The target is a TPM domain-containing protein from Moraxellaceae, and the sequence shown may be one domain of it. The binder is a 70-residue minibinder.

Target: MVNNETDLISSHQKLTDDSKQLDFSRWLRNFIYLPWQTRRCFNADVQKQISNAVARAEQNHAGEIQVIIEGHLPLDMALRSNTRTRAKQLFAEYGVWDTAYNSGVLLYINLCERKVEIVADRGINHFVTSENWDTICSNITALLKQKQYCAGVISGIDQIGEVLNQFYANKIKDLGNELSNQAIFL

Starting binder: MARRRDLATYYFIFEDSNGNLFDVEARLVQYESGLRDVKLHKIEPVDKDAKSMSLDDRYKLKDWANENLQ

The predicted pose of the binder on its target:
């Protein structure tokens, strides 16, 4: 948890919603981020491994997993917003919400911030709690901090699949894939 | 991709809860199971400088489309 987010939680209510605070440190981190770092970590072989992991994780339930990996936040969001808001924006814009059973799950990873967000659609939220997702995010973040980017992503995909198998298995997978198994790189 | 069949394509303007107008391309699809769903292939603001449609309004559009374009 970054200091600004901890300050928002721990300082509580006096100044209310600190979401209006600017984060110049985060802005600078994202400004100087080199896109080459993303390309080095996610070559064609790794991208195929991620696609295969998605296909494997989707086998036994109607839930569908979209992976988005972003090098750095857009600079206006790095200054004024956060990775959670970015993930919700991408969930909306990339159509993860637009499935027949409302069964999309976004795994969003921001490499610059080493932040992981999981956003699940309304069909899944009836069965799976945020506590389940928070554990997976923490596990991925630990691997990202060790620079195990590929292993972190694949492990996260596998764990999302296990949660869906445990809690969402009663939805029959009768429509095939509605979302691509390929990760989106931003 | 899912095994499905495109039955129709619709192009229309949709107004969100804030009065902003969006160009929508919707496709009515039918799966082998017989299930029909309207896919929102494009949702783009008419004003290029306007914000993208909120998730809540996207759900309203989706629900409206499935009620009216089947």
């Amino acid at each position: 948890m970054v200091n600004n987010e901890t300050d928002l939680i721990s300082s509580h209510q006096k100044l209310t919603d600190d979401s209006k605070q600017l984060d110049f440190s985060r802005w600078l981190r994202n400004f100087i981020y080199l896109p080459w770092q993303t390309r080095r970590c996610f070559n064609a072989d790794v991208q195929k491994q991620i696609s295969n992991a998605v296909a494997r994780a989707e086998q036994n339930h109607a839930g569908e997993i979209q992976v988005i990996i972003e090098g750095h936040l857009p600079l206006d969001m790095a200054l004024r917003s956060n990775t959670r808001t970015r993930a919700k924006q991408l969930f909306a814009e990339y159509g993860v919400w637009d499935t027949a059973y409302n069964s999309g799950v976004l795994l969003y990873i921001n490499l610059c911030e080493r932040k992981v967000e999981i956003v699940a659609d309304r069909g899944i939220n009836h069965f799976v709690t945020s506590e389940n997702w928070d554990t997976i995010c923490s596990n991925i973040t630990a691997l990202l901090k060790q620079k195990q980017y590929c292993a972190g992503v694949i492990s996260g995909i596998d764990q999302i699949g296990e949660v869906l198998n445990q809690f969402y298995a009663n939805k029959i997978k009768d429509l095939g894939n509605e979302l691509s198994n390929q990760a989106i790189f931003l | 991709m899912a095994r499905r069949r495109d039955l129709a394509t619709y192009y229309f303007i949709f107004e969100d809860s804030n009065g902003n107008l969006f160009d929508v391309e919707a496709r009515l699809v039918q799966y082998e199971s017989g299930l029909r769903d309207v896919k929102l292939h494009k949702i783009e603001p008419v004003d290029k400088d306007a914000k993208s449609m909120s998730l809540d309004d996207r759900y309203k559009l989706k629900d409206w489309a499935n009620e009216n374009l089947q």

Everything below, structures and outcomes alike, is computed by models; none of it has been measured in an experiment.

Trial 1 is A2→R, in the loop at the start of the binder. The model says this edit leaves the interface with the target intact, and the starting design remains the incumbent. A2 shares a backbone-to-backbone H-bond with the target's N177. R2 loses it and has only slight contact with the target's L175. The long, charged side chain finds no partner here, and the lost H-bond appears to matter little.

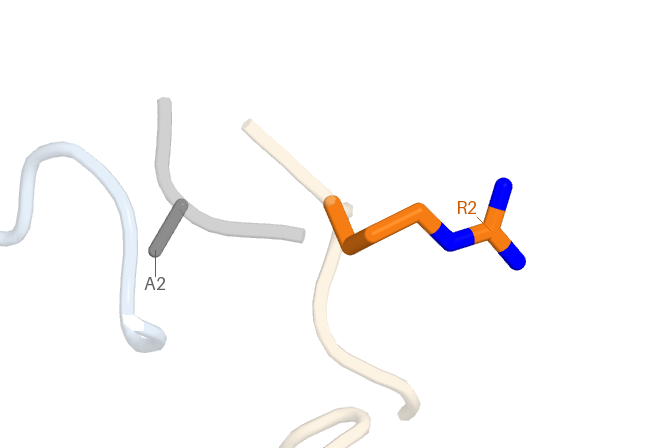
Close-up of A2→R, with the old binder laid onto the new pose, the old side chain in gray and the new one in orange; the target's residues would be blue, but none is close enough to be drawn. Each close-up shows one of several predicted models, with close polar atoms joined by dashes; the discussion ignores those that don't recur across predictions.

Trial 2 is Y31→I, on the binder's strand 2. The variant's predicted binding parallels the incumbent's, so Y31 stays. Y31 rests against the target's L175 and E178 and H-bonds to E178. I31 gives that up, sits against A100 and K173 instead, and pairs with L175 backbone to backbone. Nearby, the binder's E32 gains an H-bond to the target's Y101 but comes close to the like-charged D174, while the binder's L35 loses its contact with L175. The likely reading is that new contacts offset the lost ones.

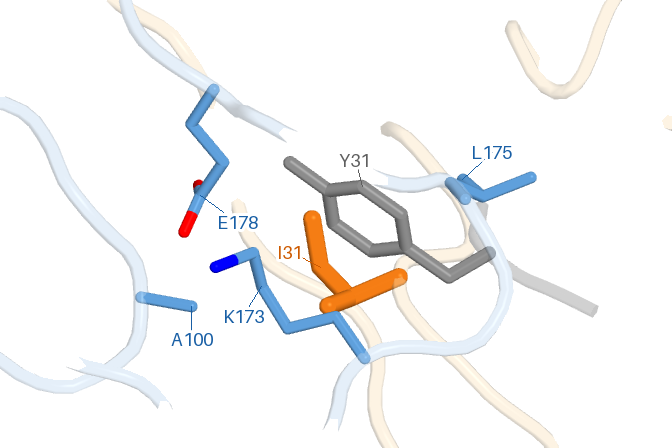
Close-up of Y31→I, with the target's A100, K173, L175 and E178 drawn.

Trial 3 is V38→Y, on strand 3. Against the incumbent, this edit likely ties on binding, and V38 is kept. Both V38 and Y38 have only marginal contact with the target's D98, so the added aromatic ring has little to act on. The one other shift is that the binder's Y31 now also touches the target's A100.

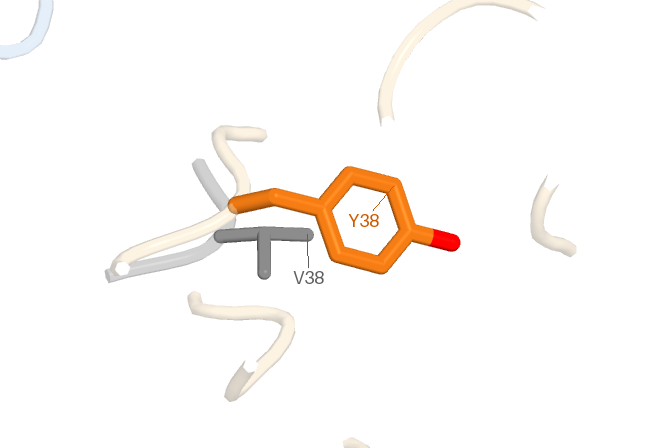
Close-up of V38→Y, where no target residue is close enough to be drawn.

Trial 4 is S52→L, in the loop before helix 1. Introduced into this binder, the edit is predicted to be a neutral change for binding, and the incumbent stands. S52 just reaches the target's E93, and L52 rests against it more fully. Leucine offers a charged glutamate bulk but no polar partner, which may be why the extra contact brings no predicted gain.

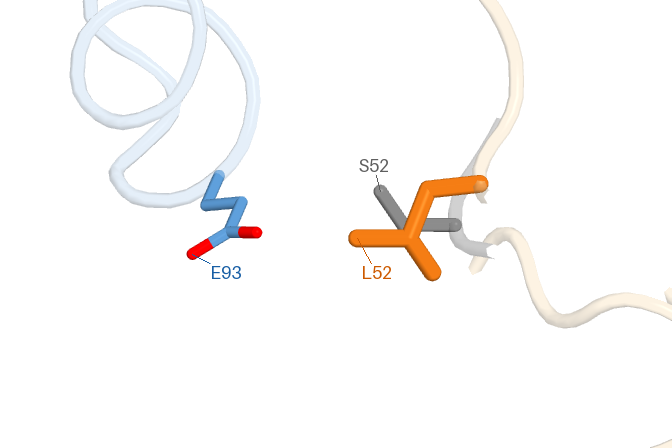
Close-up of S52→L, with the target's E93 drawn.

Trial 5 is K39→A, on strand 3. Its predicted effect on target engagement is a reduction relative to the incumbent, so K39 stays. The K39 side chain H-bonds to the backbone of the target's D98 and forms a salt bridge with E178. A39 keeps only a faint contact with D98. Alanine has neither the length nor the positive charge to serve this acidic patch, which probably accounts for the loss.

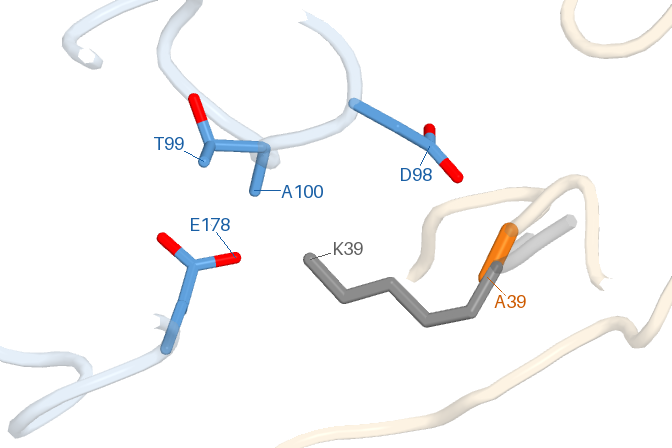
Close-up of K39→A, with the target's D98, T99, A100 and E178 drawn.

Trial 6 is L40→S, next door on strand 3. Modelling suggests that, upon this edit, the binder gains affinity for the target, and S40 is carried forward in a new incumbent. L40 lies against the target's W97, and its backbone H-bonds to D98. S40 keeps the backbone H-bond but gives up the tryptophan contact. Elsewhere, the side chain of the binder's K62 gains an H-bond to the backbone of T99. The contacts don't fully explain the gain; a polar side chain may simply suit this spot better than a greasy one.

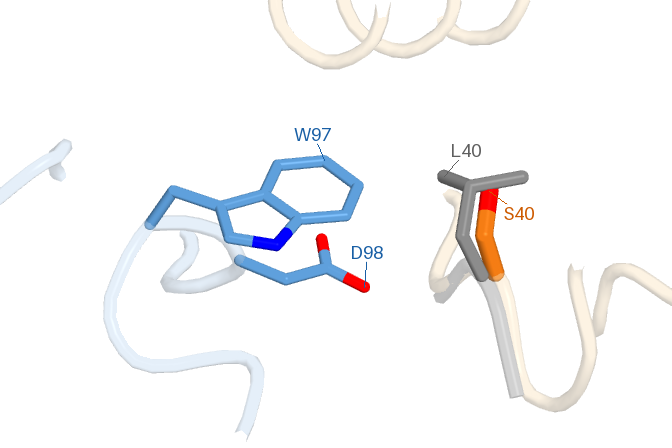
Close-up of L40→S, with the target's W97 and D98 drawn.

Trial 7 is R58→Y, on helix 1. The model says the edit leaves the interface with the target intact, and R58 stays. R58 lies against the target's A92 and W97, and its side chain H-bonds to the backbone of A92. Y58 keeps both packing contacts but not the H-bond, while the binder's K62 trades its H-bond to the T99 backbone for contact with D98. Contact with A92 and W97 may be enough to hold the prediction level.

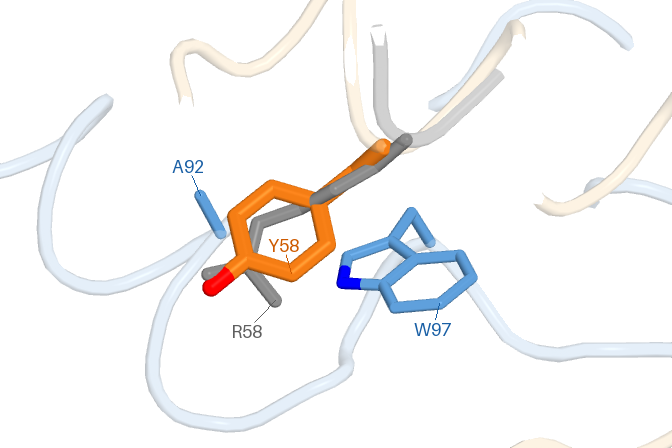
Close-up of R58→Y, with the target's A92 and W97 drawn.

Trial 8 is S33→R, in the loop between strands 2 and 3. The variant's predicted binding parallels that of the incumbent, which is unchanged. S33 grazes the target's L175, and R33 settles against nothing on the target. K62 again swaps its H-bond to the T99 backbone for contact with D98. With so little contact before or after, a level result is unsurprising.

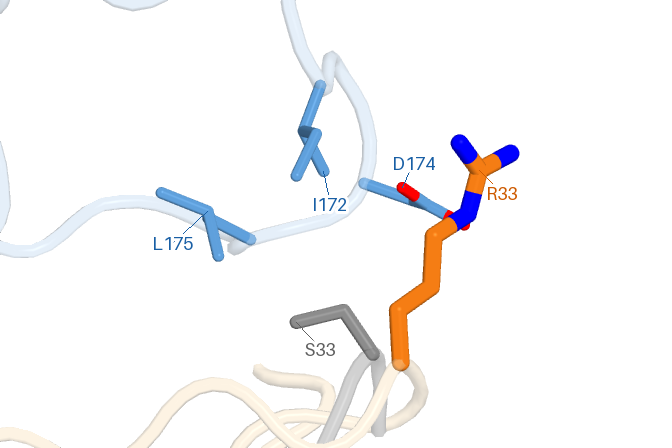
Close-up of S33→R, with the target's I172, D174 and L175 drawn.

Trial 9 is D37→P, on strand 3. Against the incumbent, the edit likely ties on binding, and D37 is retained. D37 touches the target's A100 but sits near D98 and E178, which carry the same negative charge. P37 removes that clash of charges and keeps the A100 contact. K62 loses its salt bridge with D98, gains H-bonds to N102 and the W97 backbone, and comes close to like-charged R122. Relieving the repulsion does not, by itself, seem to lift the prediction.

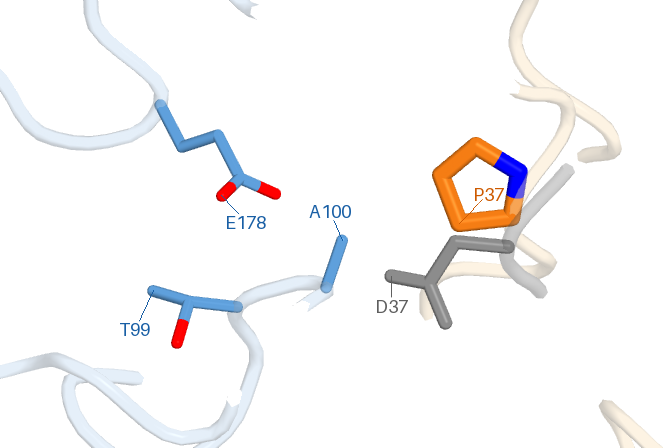
Close-up of D37→P, with the target's T99, A100 and E178 drawn.

Trial 10 is K39→M, on strand 3. Introduced into this binder, the edit is a predicted setback for binding, so K39 is kept. M39 loses the H-bond to the D98 backbone and the salt bridge with E178, leaving a slight contact with D98. The binder's Y31 also loses its packing against E178, and K62 its H-bond to the T99 backbone. Methionine is fairly long but uncharged, so length without charge appears not to be enough here.

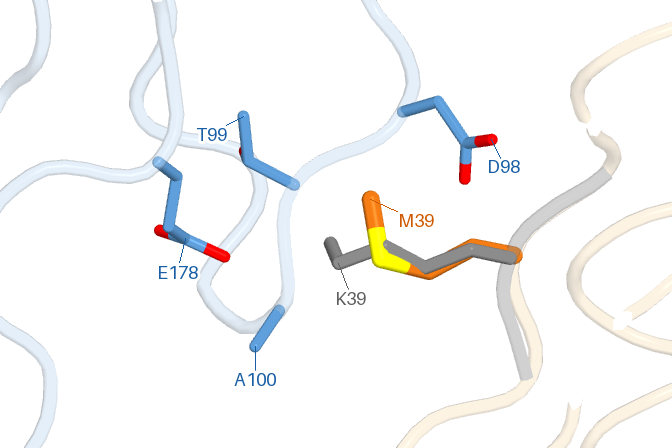
Close-up of K39→M, with the target's D98, T99, A100 and E178 drawn.

Trial 11 is R58→Q, on helix 1. Predicted target engagement is reduced relative to the incumbent, and R58 stays. Q58 keeps the H-bond to the A92 backbone and the contacts with A92 and W97, and even adds an H-bond to W97. Nearby, the binder's L55 gains contact with the target's L8, and K62 with D98. Nothing in these contacts explains the loss.

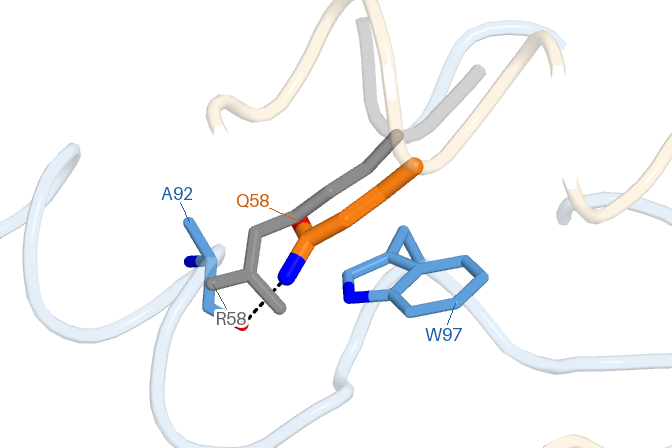
Close-up of R58→Q, with the target's A92 and W97 drawn.

Trial 12 is S40→R, on strand 3. Modelling suggests that the binder retains its affinity for the target, and S40 remains in the incumbent. R40 keeps the backbone H-bond to D98, adds a salt bridge with D98 and lies against W97. Meanwhile K62 loses its own salt bridge with D98 and picks up H-bonds to N102 and the W97 backbone, close to R122. One salt bridge to D98 may merely replace another.

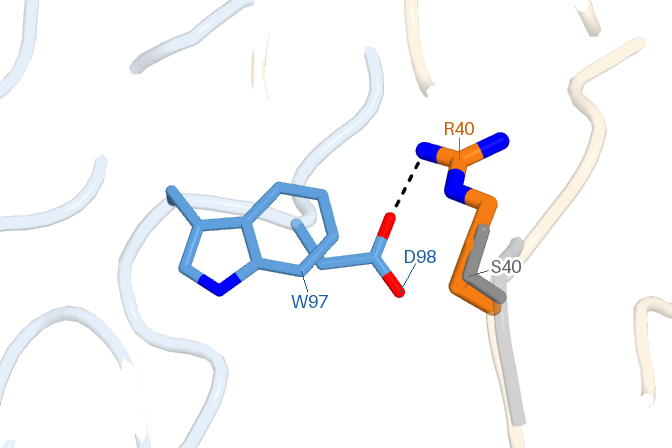
Close-up of S40→R, with the target's W97 and D98 drawn.

Trial 13 is D37→Y, on strand 3. The model says this edit strengthens the interface with the target, and Y37 joins S40 in the new incumbent. Y37 H-bonds to D98 and lies against D98, T99 and A100, where D37 touched only A100 and faced like charges. K39 loses its salt bridge with E178. K62 shifts just as it does with P37, which only ties, so the likelier source of the gain is the tyrosine itself: an uncharged ring with a polar end, beside an acidic residue.

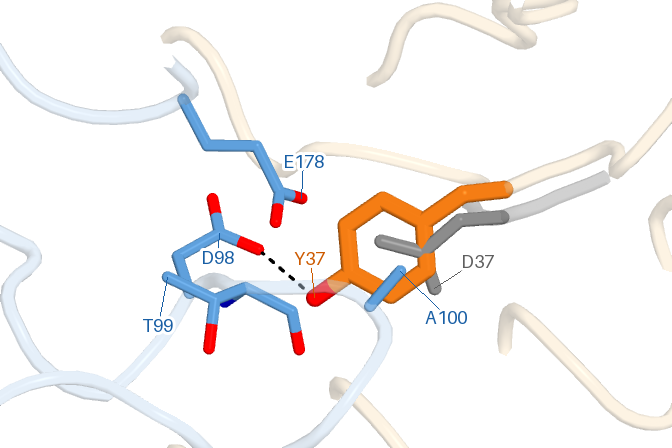
Close-up of D37→Y, with the target's D98, T99, A100 and E178 drawn.

Trial 14 is D63→E, on helix 1. The variant's predicted binding parallels the incumbent's, and D63 stays. D63 forms a salt bridge with the target's R122; E63, with the same charge on a longer side chain, holds no lasting contact. The binder's S33 gains contact with K173. That salt bridge seems to add little to the prediction.

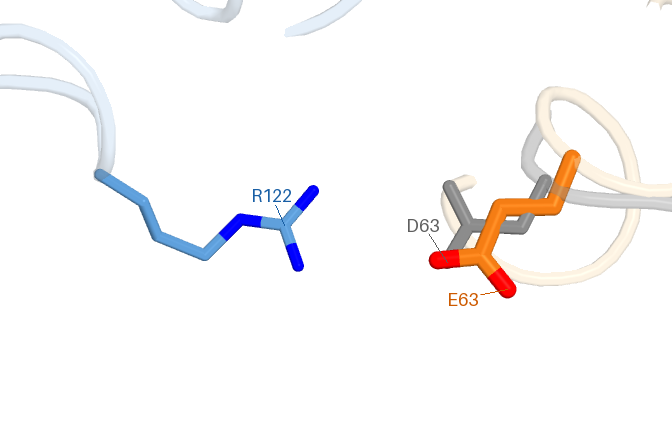
Close-up of D63→E, with the target's R122 drawn.

Trial 15 is K39→R, on strand 3. Against the incumbent, the edit likely ties on binding, and K39 is kept. K39 now has only its side-chain H-bond to the D98 backbone. R39 loses this and just reaches D98 and E178, while S33 again touches K173. Arginine keeps the positive charge that alanine and methionine lack, a plausible reason it holds level.

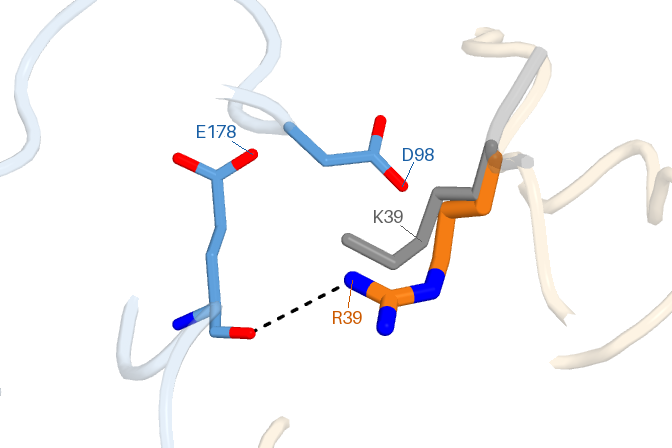
Close-up of K39→R, with the target's D98 and E178 drawn.

Trial 16 is V38→I, on strand 3. Introduced into this binder, the edit is a neutral change for binding by prediction, and V38 stays. Both side chains meet D98 only marginally, and swapping one small greasy residue for a slightly larger one changes little.

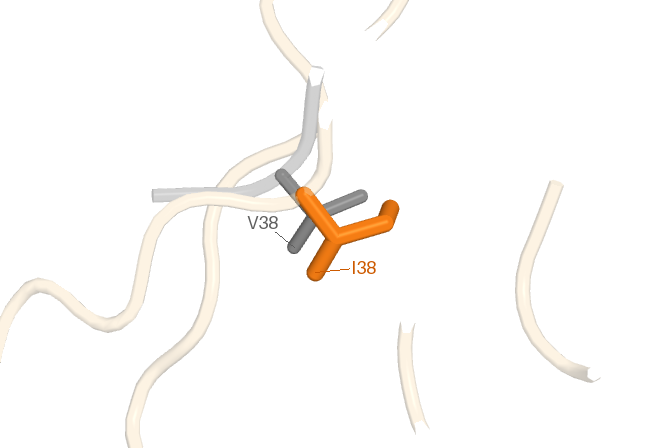
Close-up of V38→I, where no target residue is close enough to be drawn.

Trial 17 is K62→R, on helix 1. Predicted target engagement is comparable to the incumbent's, and K62 is retained. R62 reproduces every contact of K62: H-bonds to N102 and to the backbones of W97 and T99, packing against W97, and closeness to like-charged R122. K39 gains an H-bond to the E178 backbone as Y31 loses its H-bond to E178. Either positively charged side chain appears to do this job.

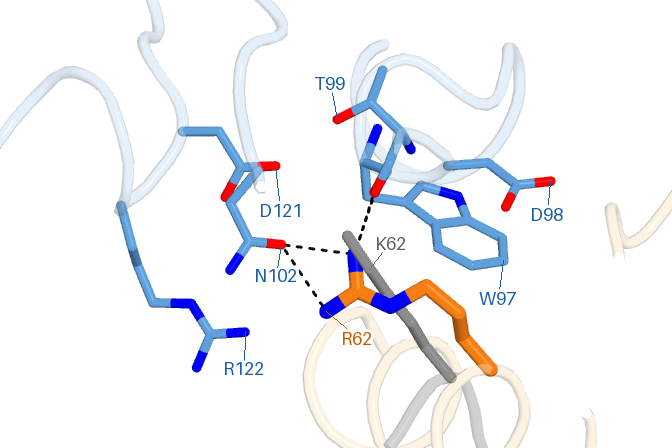
Close-up of K62→R, with the target's W97, D98, T99, N102, D121 and R122 drawn.

Trial 18 is R58→V, on helix 1. Modelling suggests that the binder retains its affinity for the target, and the incumbent stands. V58 still lies against A92 and W97 but loses the H-bond to the A92 backbone, and the binder's L55 and Y59 lose their contacts with W97. As with Y58, keeping the A92 and W97 contacts may suffice.

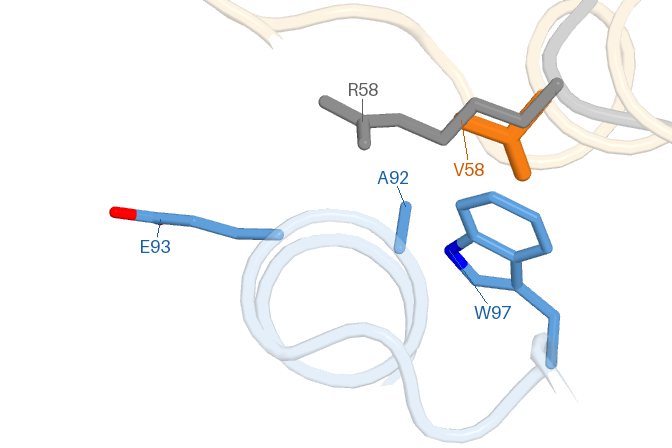
Close-up of R58→V, with the target's A92, E93 and W97 drawn.

The overall best is therefore the incumbent from trial 13, the starting design with L40→S and D37→Y. It is predicted to be far better than the start, with a confidently modelled interface.

Final binder: MARRRDLATYYFIFEDSNGNLFDVEARLVQYESGLRYVKSHKIEPVDKDAKSMSLDDRYKLKDWANENLQ

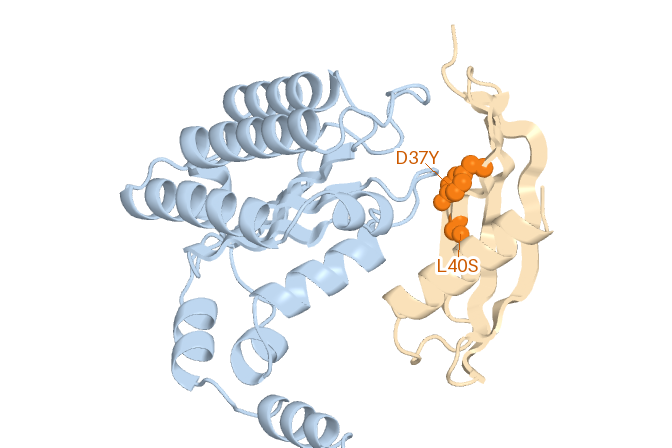
The whole final complex, with the target in pale blue, the binder in pale orange and the side chains that differ from the start as orange spheres.

What this target wants, as far as the predictions go, is a strand 3 that suits the acidic surface around D98 and E178, and a helix 1 that covers W97. At position 37 they favor tyrosine, which can both H-bond and pack; aspartate puts a negative charge beside the target's own, and proline removes that charge without a gain. At 39 they favor a positive charge: lysine and arginine hold level, while alanine and methionine lose. At 40 they favor serine over leucine, with arginine equal to serine, so a polar residue looks safer than a greasy one even beside W97.

On helix 1, position 62 works with either lysine or arginine, though no uncharged residue has been tried there. Position 58 accepts arginine, tyrosine or valine against A92 and W97, but glutamine is best avoided, for reasons the contacts don't show. L55, Y59 and, on strand 3, I43 also meet W97 in the final model, but they are untested. The salt bridge from 63 to R122 looks dispensable, at least when aspartate becomes glutamate.

Positions 2, 33, 38 and 52 offer little: larger side chains there leave the prediction unchanged. Position 31 tolerates isoleucine as well as tyrosine. The predictions favor spending effort where the binder meets D98, and avoiding negative charge at 37 and the loss of positive charge at 39.